# Designing a minibinder for N-acetyltransferase GCN5

The target was N-acetyltransferase GCN5: MKNLNLLINKLYSKNHNEAYKTFLFLENESLKSNITYCFFDSFLEMIDNENSYIRTRGLLLISANAQWDIDNKIEINIDSILSHIVDKKPSVSRMFIKSIPNITKYKENLINRIKMELSNADISIYNNNMKPLVEKDINDTLSNIS

The starting binder was: DEELREDLDDLEDLLTIYIREIARKERDPEFTAEVVEMVDRVVSKARSSPDARFRDRGETLLREFRKLEPLERALDQ

A model of the two together, with the target as the first chain:
């Protein structure tokens, strides 16, 4: 991989398979090293996108960079990031909630705030198919974080 | 009609999560059971629809799910 800027741009590709394969590669690299951390502000921009797939990619790349976040950008943007615990699209909520242990593992000072948001999440906005699944993810994640 | 559209949207969302779990080799048997149950229920509803668009969408999602079965079995090896 020779140009990270090109890969970051591919996260927005209209070719869904291309964007998703690029995301999976970048997420995996971010869990191993700080190579994508310089694009953290780009990931923050993605979480406001109208496209739910782009929001999910941004959230998961933010979570994957938690251990590298020496500038405390997660804490600075915590309200915006945690609002996606109850994203309007339940699949975004589920993916983000499942990634939260990546954040709490390295951001001990945020654990109590995150537990509060998980415990107080208003999931009544989701339909009967998805509400129990989101609730299960919240409870599982609460059990997994210290 | 509107209920079926929501069911198909929910199934598609569930499949996007499932695909990521298989790609990451992080399969959870309890979540796999969720996916199988929703595929069976929603595809059955879609096949009964008088609207060909819903029938076609159901078959597309079933085909995508079935492509994942061999990959999932490989993870059990």
């Amino acid at each position: 991989m020779k140009n990270l800027n090109l890969l970051i741009n591919k996260l927005y590709s209209k070719n869904h398979n291309e964007a998703y394969k690029t995301f999976l590669f970048l997420e995996n690299e971010s869990l191993k090293s700080n190579i994508t951390y310089c694009f953290f502000d780009s990931f923050l921009e993605m979480i406001d996108n109208e496209n739910s797939y782009i929001r999910t990619r941004g959230l998961l790349l933010i979570s994957a960079n938690a251990q590298w976040d020496i500038d405390n950008k997660i804490e600075i943007n915590i309200d915006s990031i945690l609002s996606h615990i109850v994203d309007k699209k339940p699949s975004v909520s589920r993916m983000f909630i499942k990634s939260i242990p990546n954040i709490t593992k390295y951001k001990e000072n945020l654990i109590n705030r995150i537990k509060m948001e998980l415990s107080n999440a208003d999931i009544s906005i989701y339909n009967n198919n998805m509400k129990p699944l989101v609730e299960k993810d919240i409870n599982d994640t609460l059990s997994n974080i210290s | 009609d509107e209920e079926l559209r929501e069911d198909l949207d929910d199934l598609e969302d569930l499949l996007t999560i499932y695909i990521r779990e298989i790609a990451r080799k992080e399969r959870d048997p309890e979540f796999t059971a969720e996916v199988v149950e929703m595929v069976d229920r929603v595809v059955s509803k879609a096949r009964s629809s008088p609207d060909a668009r819903f029938r076609d969408r159901g078959e597309t999602l079933l085909r995508e799910f079935r492509k994942l079965e061999p990959l999932e079995r490989a993870l059990d090896q």

Every structure and outcome here was computed, and none was measured in an experiment.

## The first helix and its neighbors

The first variant put aspartate in place of the binder's Glu6 and glutamine in place of its Arg41, which had grazed target Asn127 and Asn129, respectively. Binding was expected to decrease relative to the starting design, which remained the current lead. The variant could not be placed reliably on the target, leaving the cause unclear.

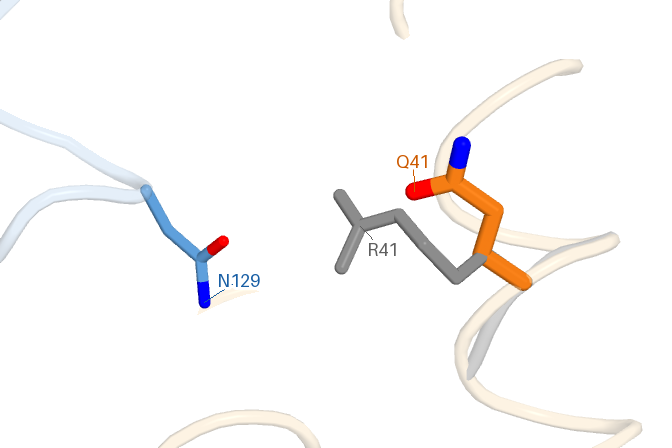
Glutamine (orange) in place of Arg41 (gray) near target Asn129 (blue), with the variant laid onto the earlier design's pose. These views use one predicted model apiece and draw its polar contacts as dashes; the text counts only contacts that most of the models share.

Next came tyrosine in place of Arg20 and arginine in place of Glu64. Arg20 had formed a salt bridge with target Glu27 and rested against target Leu60 and Met95, while Glu64 had no steady partner. The interface was predicted to bind better, and this variant became the current lead. The binder's new Tyr20 nestled among target Tyr20, Phe23, Thr56 and Met95, with a backbone hydrogen bond to target Tyr20. Arg64 only brushed target Tyr53. An aromatic ring plausibly suited this largely nonpolar patch, though neither substitution was tested alone.

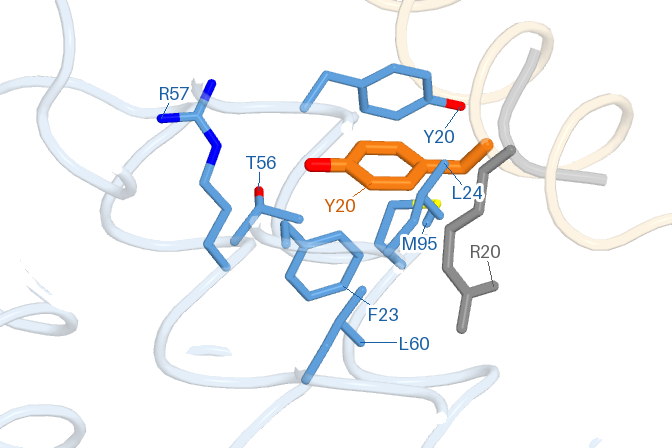
Tyrosine in place of Arg20, among target Tyr20, Phe23, Thr56, Leu60 and Met95.

Glutamate in place of Asp7 came with tyrosine in place of Thr16. Asp7 had hydrogen-bonded to target Asn129, and Thr16 had touched target Tyr53. Variant and current lead were predicted to bind about equally, so neither substitution was kept. Glu7 preserved the hydrogen bond and Tyr16 reached target Tyr20 as well as Tyr53, but the extra contact brought no evident net benefit.

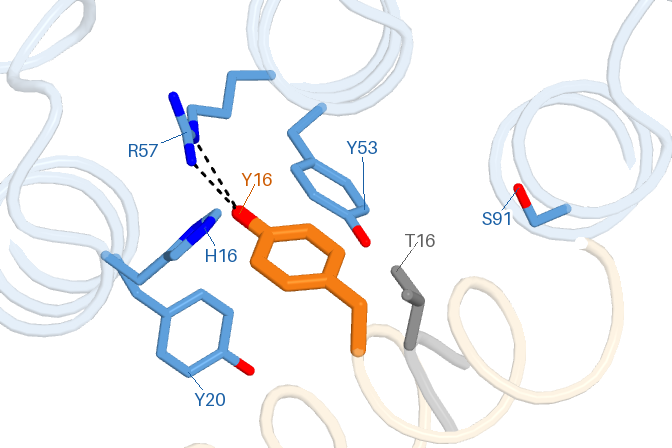
Tyrosine in place of Thr16, near target Tyr20 and Tyr53.

## Charges and packing along the first helix

Tyrosine in place of Asp13 changed a residue that had paired with target Lys89 and lain against target Ser91. The prediction was strongly unfavorable. No dependable binding arrangement emerged, perhaps because the bulky, neutral ring could neither fit the space nor replace the salt bridge.

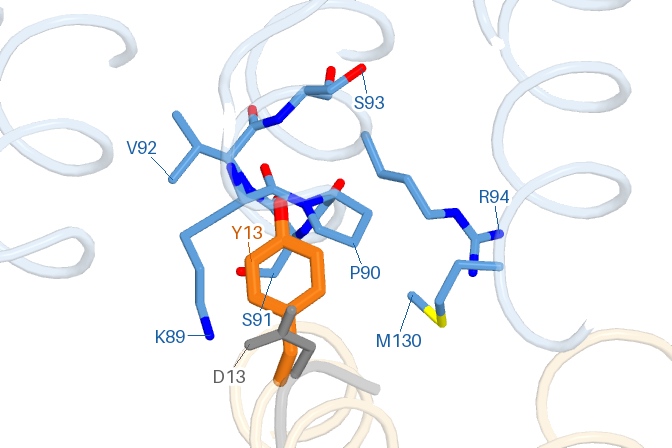
Tyrosine in place of Asp13, laid onto the earlier design's pose near target Lys89, Pro90 and Ser91.

Asparagine went in place of Asp10, which had hydrogen-bonded to target Asn127 and Asn129 and touched target Met130. Binding was expected to fall far below that of the current lead. The modelled complex was uncertain, but since asparagine nearly matches aspartate in shape, the loss suggested a need for the charged, hydrogen-bond-accepting carboxylate.

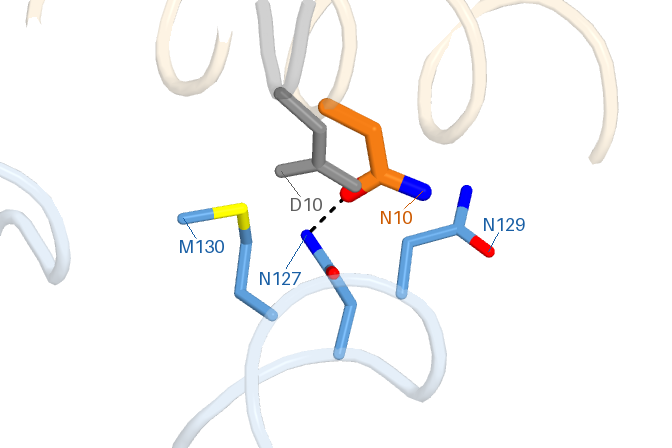
Asparagine in place of Asp10, near target Asn127, Asn129 and Met130.

Another variant put tyrosine in place of Asp10, beside the same target asparagines. This interface was predicted to bind worse than the current lead's. Its geometry was unresolved, though a large ring would probably struggle to reproduce aspartate's close polar contacts.

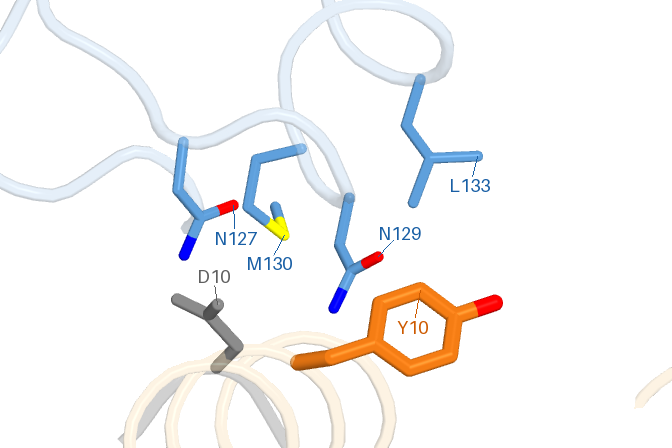
Tyrosine in place of Asp10, near target Asn127, Asn129, Met130 and Leu133.

Threonine in place of the binder's Tyr20 was combined with glutamine in place of Arg24. The tyrosine had occupied the patch around target Phe23 and Met95, and Arg24 had formed a salt bridge with target Glu27. Against the current lead, predicted binding was far weaker. The binder found no convincing placement, and losing the ring, the charge or both could have been responsible.

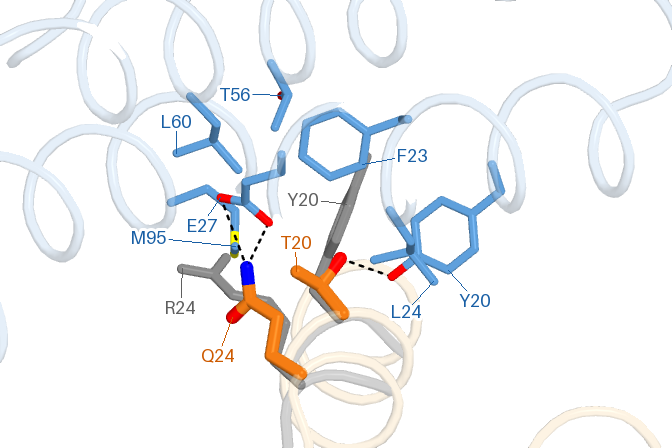
Threonine in place of binder Tyr20 and glutamine in place of Arg24, near target Phe23, Glu27 and Met95.

Glutamate in place of Asp10 lengthened the acid facing target Asn127 and Asn129 by one carbon. The computed effect was unfavorable. No trustworthy structure resulted, but charge alone was apparently insufficient: the site seemed to need aspartate's short reach too.

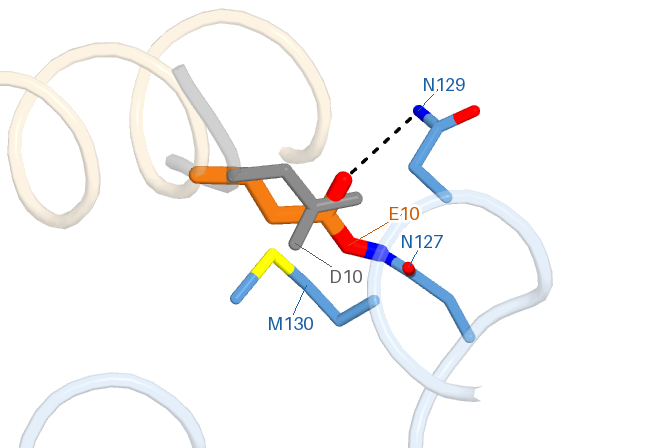
Glutamate in place of Asp10, near target Asn127, Asn129 and Met130.

Lysine then went in place of Arg24, the partner of target Glu27. Binding was expected to increase, and the variant became the current lead. Lys24 made the same salt bridge, so the contacts did not explain the gain.

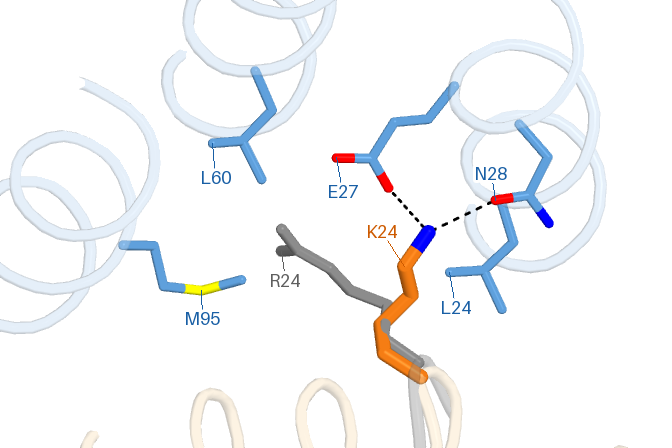
Lysine in place of Arg24, near target Leu24, Glu27 and Asn28.

Lysine in place of Ile19 changed a residue that had leaned on target Tyr20. The modelled interface bound better, and the substitution joined the current lead. Lys19 lay against the same ring. Its carbon chain may have preserved the packing while its charged tip suited the surrounding water, although the contacts showed no clear difference.

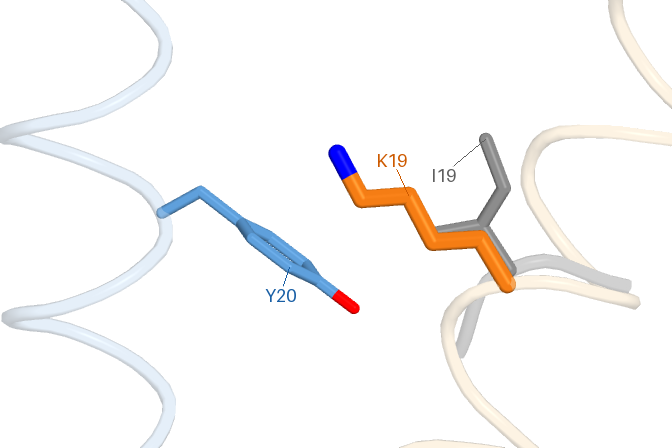
Lysine in place of Ile19, beside target Tyr20.

Valine went in place of Thr16, which by then only skimmed target Tyr53. Compared with the current lead, the variant was predicted to bind more weakly. Val16 settled against Tyr53, but the binder's Tyr20 lost its hydrogen bond to target Glu27 and its contact with target Leu60, touching target Tyr20 instead. Closer packing at one spot may have shifted the helix at another.

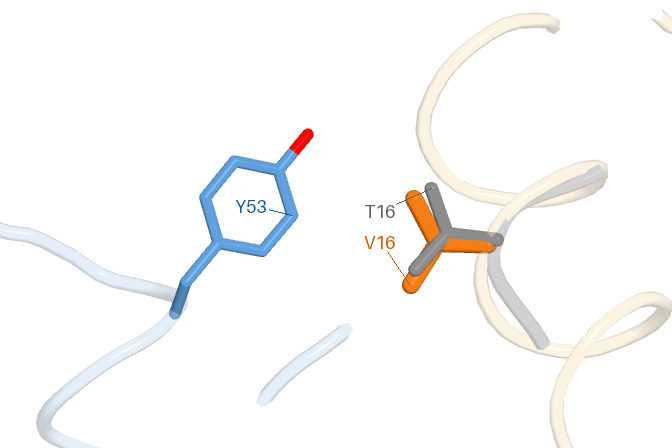
Valine in place of Thr16, beside target Tyr53.

## The second helix and its surroundings

Glutamine went in place of Glu34, which had formed a salt bridge with target Arg94 and rested on target Leu133. The prediction was strongly unfavorable. Gln34 kept the leucine contact but lost the salt bridge, and the bridges from binder Glu21 to target Lys98 and binder Lys24 to target Glu27 also disappeared. Despite new contacts elsewhere, the result suggested that Glu34's charge helped position the whole binder.

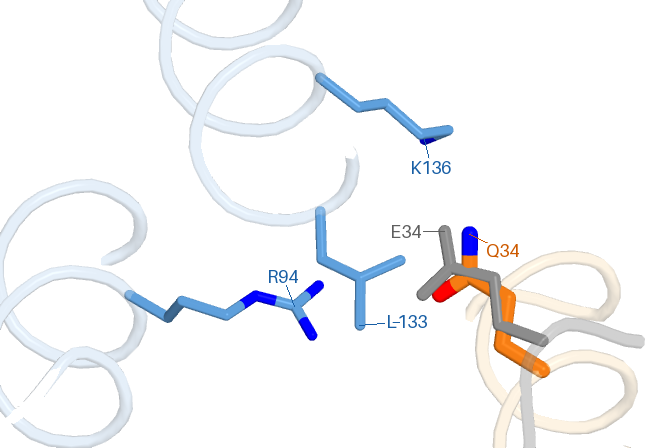
Glutamine in place of Glu34, near target Arg94, Leu133 and Lys136.

Methionine went in place of Phe31, which had only glancing contact with target Arg94. Binding was expected to increase, making this the current lead. Met31 touched Arg94 just as lightly, but binder Asp13 gained hydrogen bonds to the side chain and backbone of target Ser91. The flexible methionine may have helped indirectly by letting the helices settle differently.

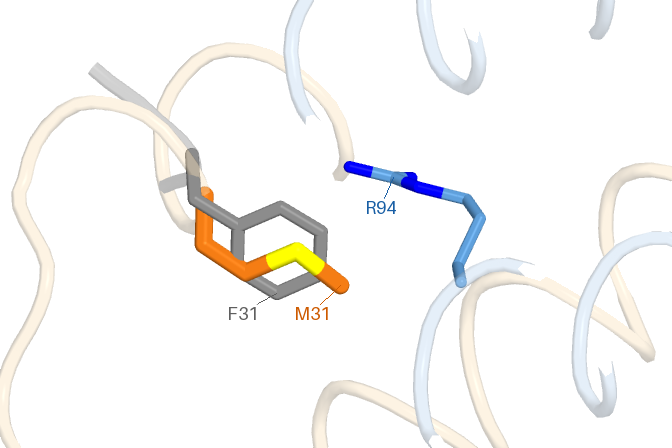
Methionine in place of Phe31, near target Arg94.

Lysine in place of Glu26, in a loop, came with serine in place of Thr60, in the third helix. Neither original residue had lasting contact with the target. The interface was predicted to bind about as well as before, and the current lead stood. The new residues also stayed clear of the target, which likely explained the tie, although binder Asp13 lost its bond to the side chain of target Ser91.

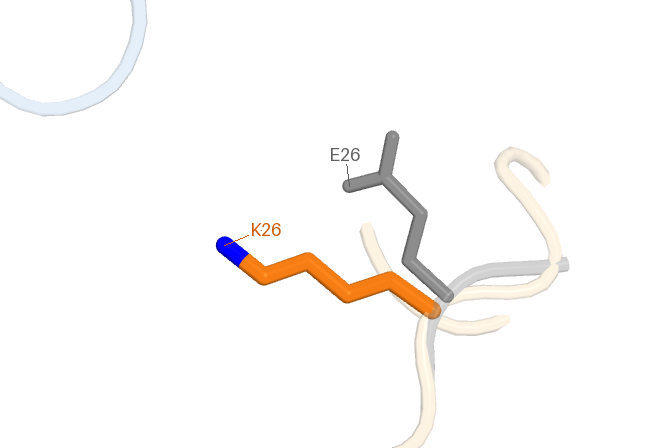
Lysine in place of Glu26, with no target residue close enough to draw.

Arginine in place of Thr32 changed another position without a steady target partner. Variant and current lead had about the same predicted binding, so the substitution was not kept. Arg32 found no partner either. Binder Asp13 again lost its bond to the side chain of target Ser91, suggesting that this bond alone mattered little.

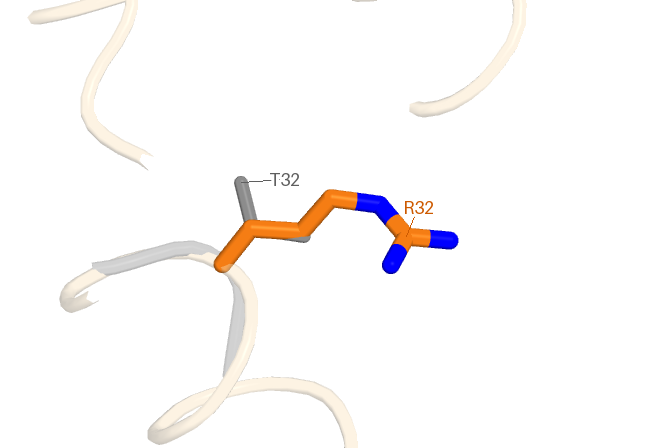
Arginine in place of Thr32, with no target residue near enough to show.

## Around the target's Asn129 and Leu24

Glutamate in place of Asp7 and glutamine in place of Arg41 changed residues that both hydrogen-bonded to target Asn129 in the current lead. The computed effect was strongly unfavorable. Glu7 scarcely reached Asn129, Gln41 lost steady contact, and binder Asp10 lost its hold on Asn129 too. The polar network seemed to have unravelled. Glu7 had been tolerated in an earlier pairing, which cast suspicion on Gln41 without isolating it.

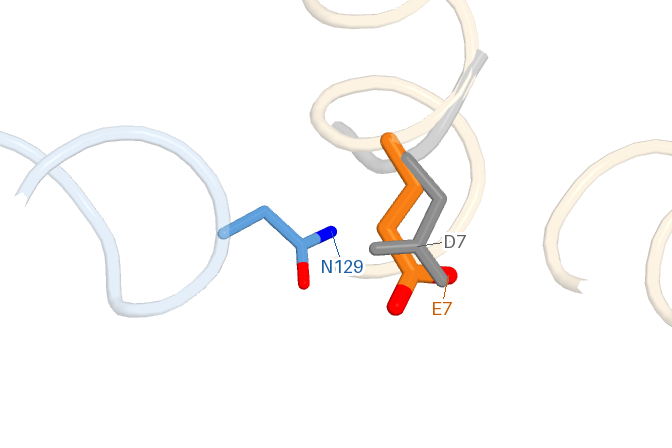
Glutamate in place of Asp7, near target Asn129.

Threonine in place of Asp10 came with leucine in place of Ala23. Asp10 had engaged target Asn127, Asn129 and Met130, while Ala23 had sat against target Leu24. Binding was expected to drop sharply relative to the current lead. No reliable complex emerged. Losing Asp10 was a plausible cause given the earlier variants, but the larger leucine could also have contributed.

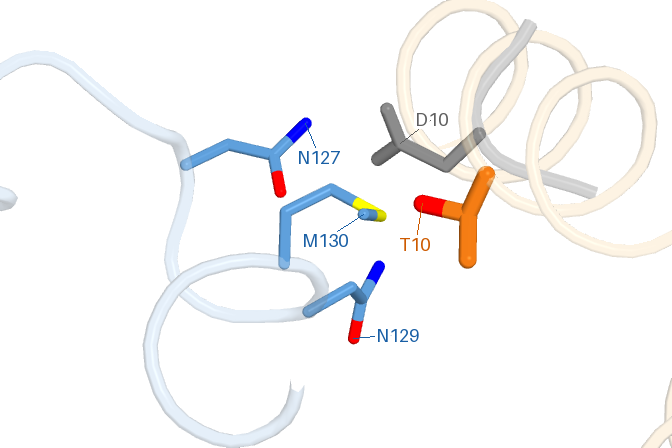
Threonine in place of Asp10, near target Asn127, Asn129 and Met130.

Isoleucine went in place of both Ala23, which had touched target Leu24, and Arg41, which had hydrogen-bonded to target Asn129. The interface was predicted to bind far worse than the current lead's. Ile23 reached target Tyr20 and Leu24, but Ile41 made no steady contact, and binder Asp13 lost its hydrogen bonds to target Ser91. Either the added bulk or the missing arginine might have unseated the binder.

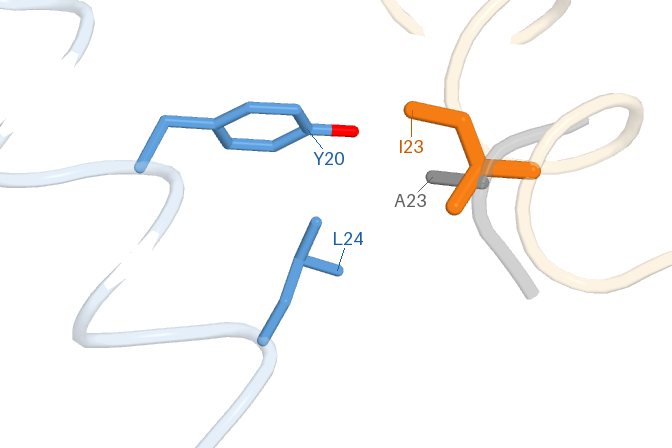
Isoleucine in place of Ala23, near target Tyr20 and Leu24.

## The whole interface

The best design was the variant that introduced Met31, which also carried Lys19, Tyr20, Lys24 and Arg64. It was predicted to bind far better than the starting design, with a confidently modelled interface.

Its sequence was: DEELREDLDDLEDLLTIYKYEIAKKERDPEMTAEVVEMVDRVVSKARSSPDARFRDRGETLLRRFRKLEPLERALDQ

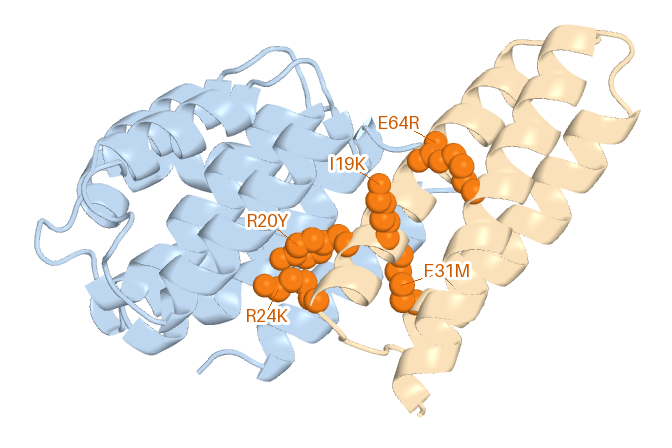
The final complex, with the target pale blue, the binder pale orange and side chains that differ from the start as orange spheres.

For this target, the predictions favored precisely placed acids on the binder: Asp10 facing target Asn127 and Asn129, Asp13 facing target Lys89 and Ser91, and Glu34 facing target Arg94. They preferred lysine to arginine at binder position 24, beside target Glu27, and lysine to isoleucine at 19, against target Tyr20. Threonine did better than valine at 16, and methionine better than phenylalanine at 31. Paired substitutions gave less direct support for an aromatic residue at 20, against target Phe23, Leu60 and Met95, and for arginine at 41, reaching target Asn129.

The predictions argued against neutralizing those acids, lengthening Asp10, or adding nonpolar packing at the expense of existing hydrogen bonds.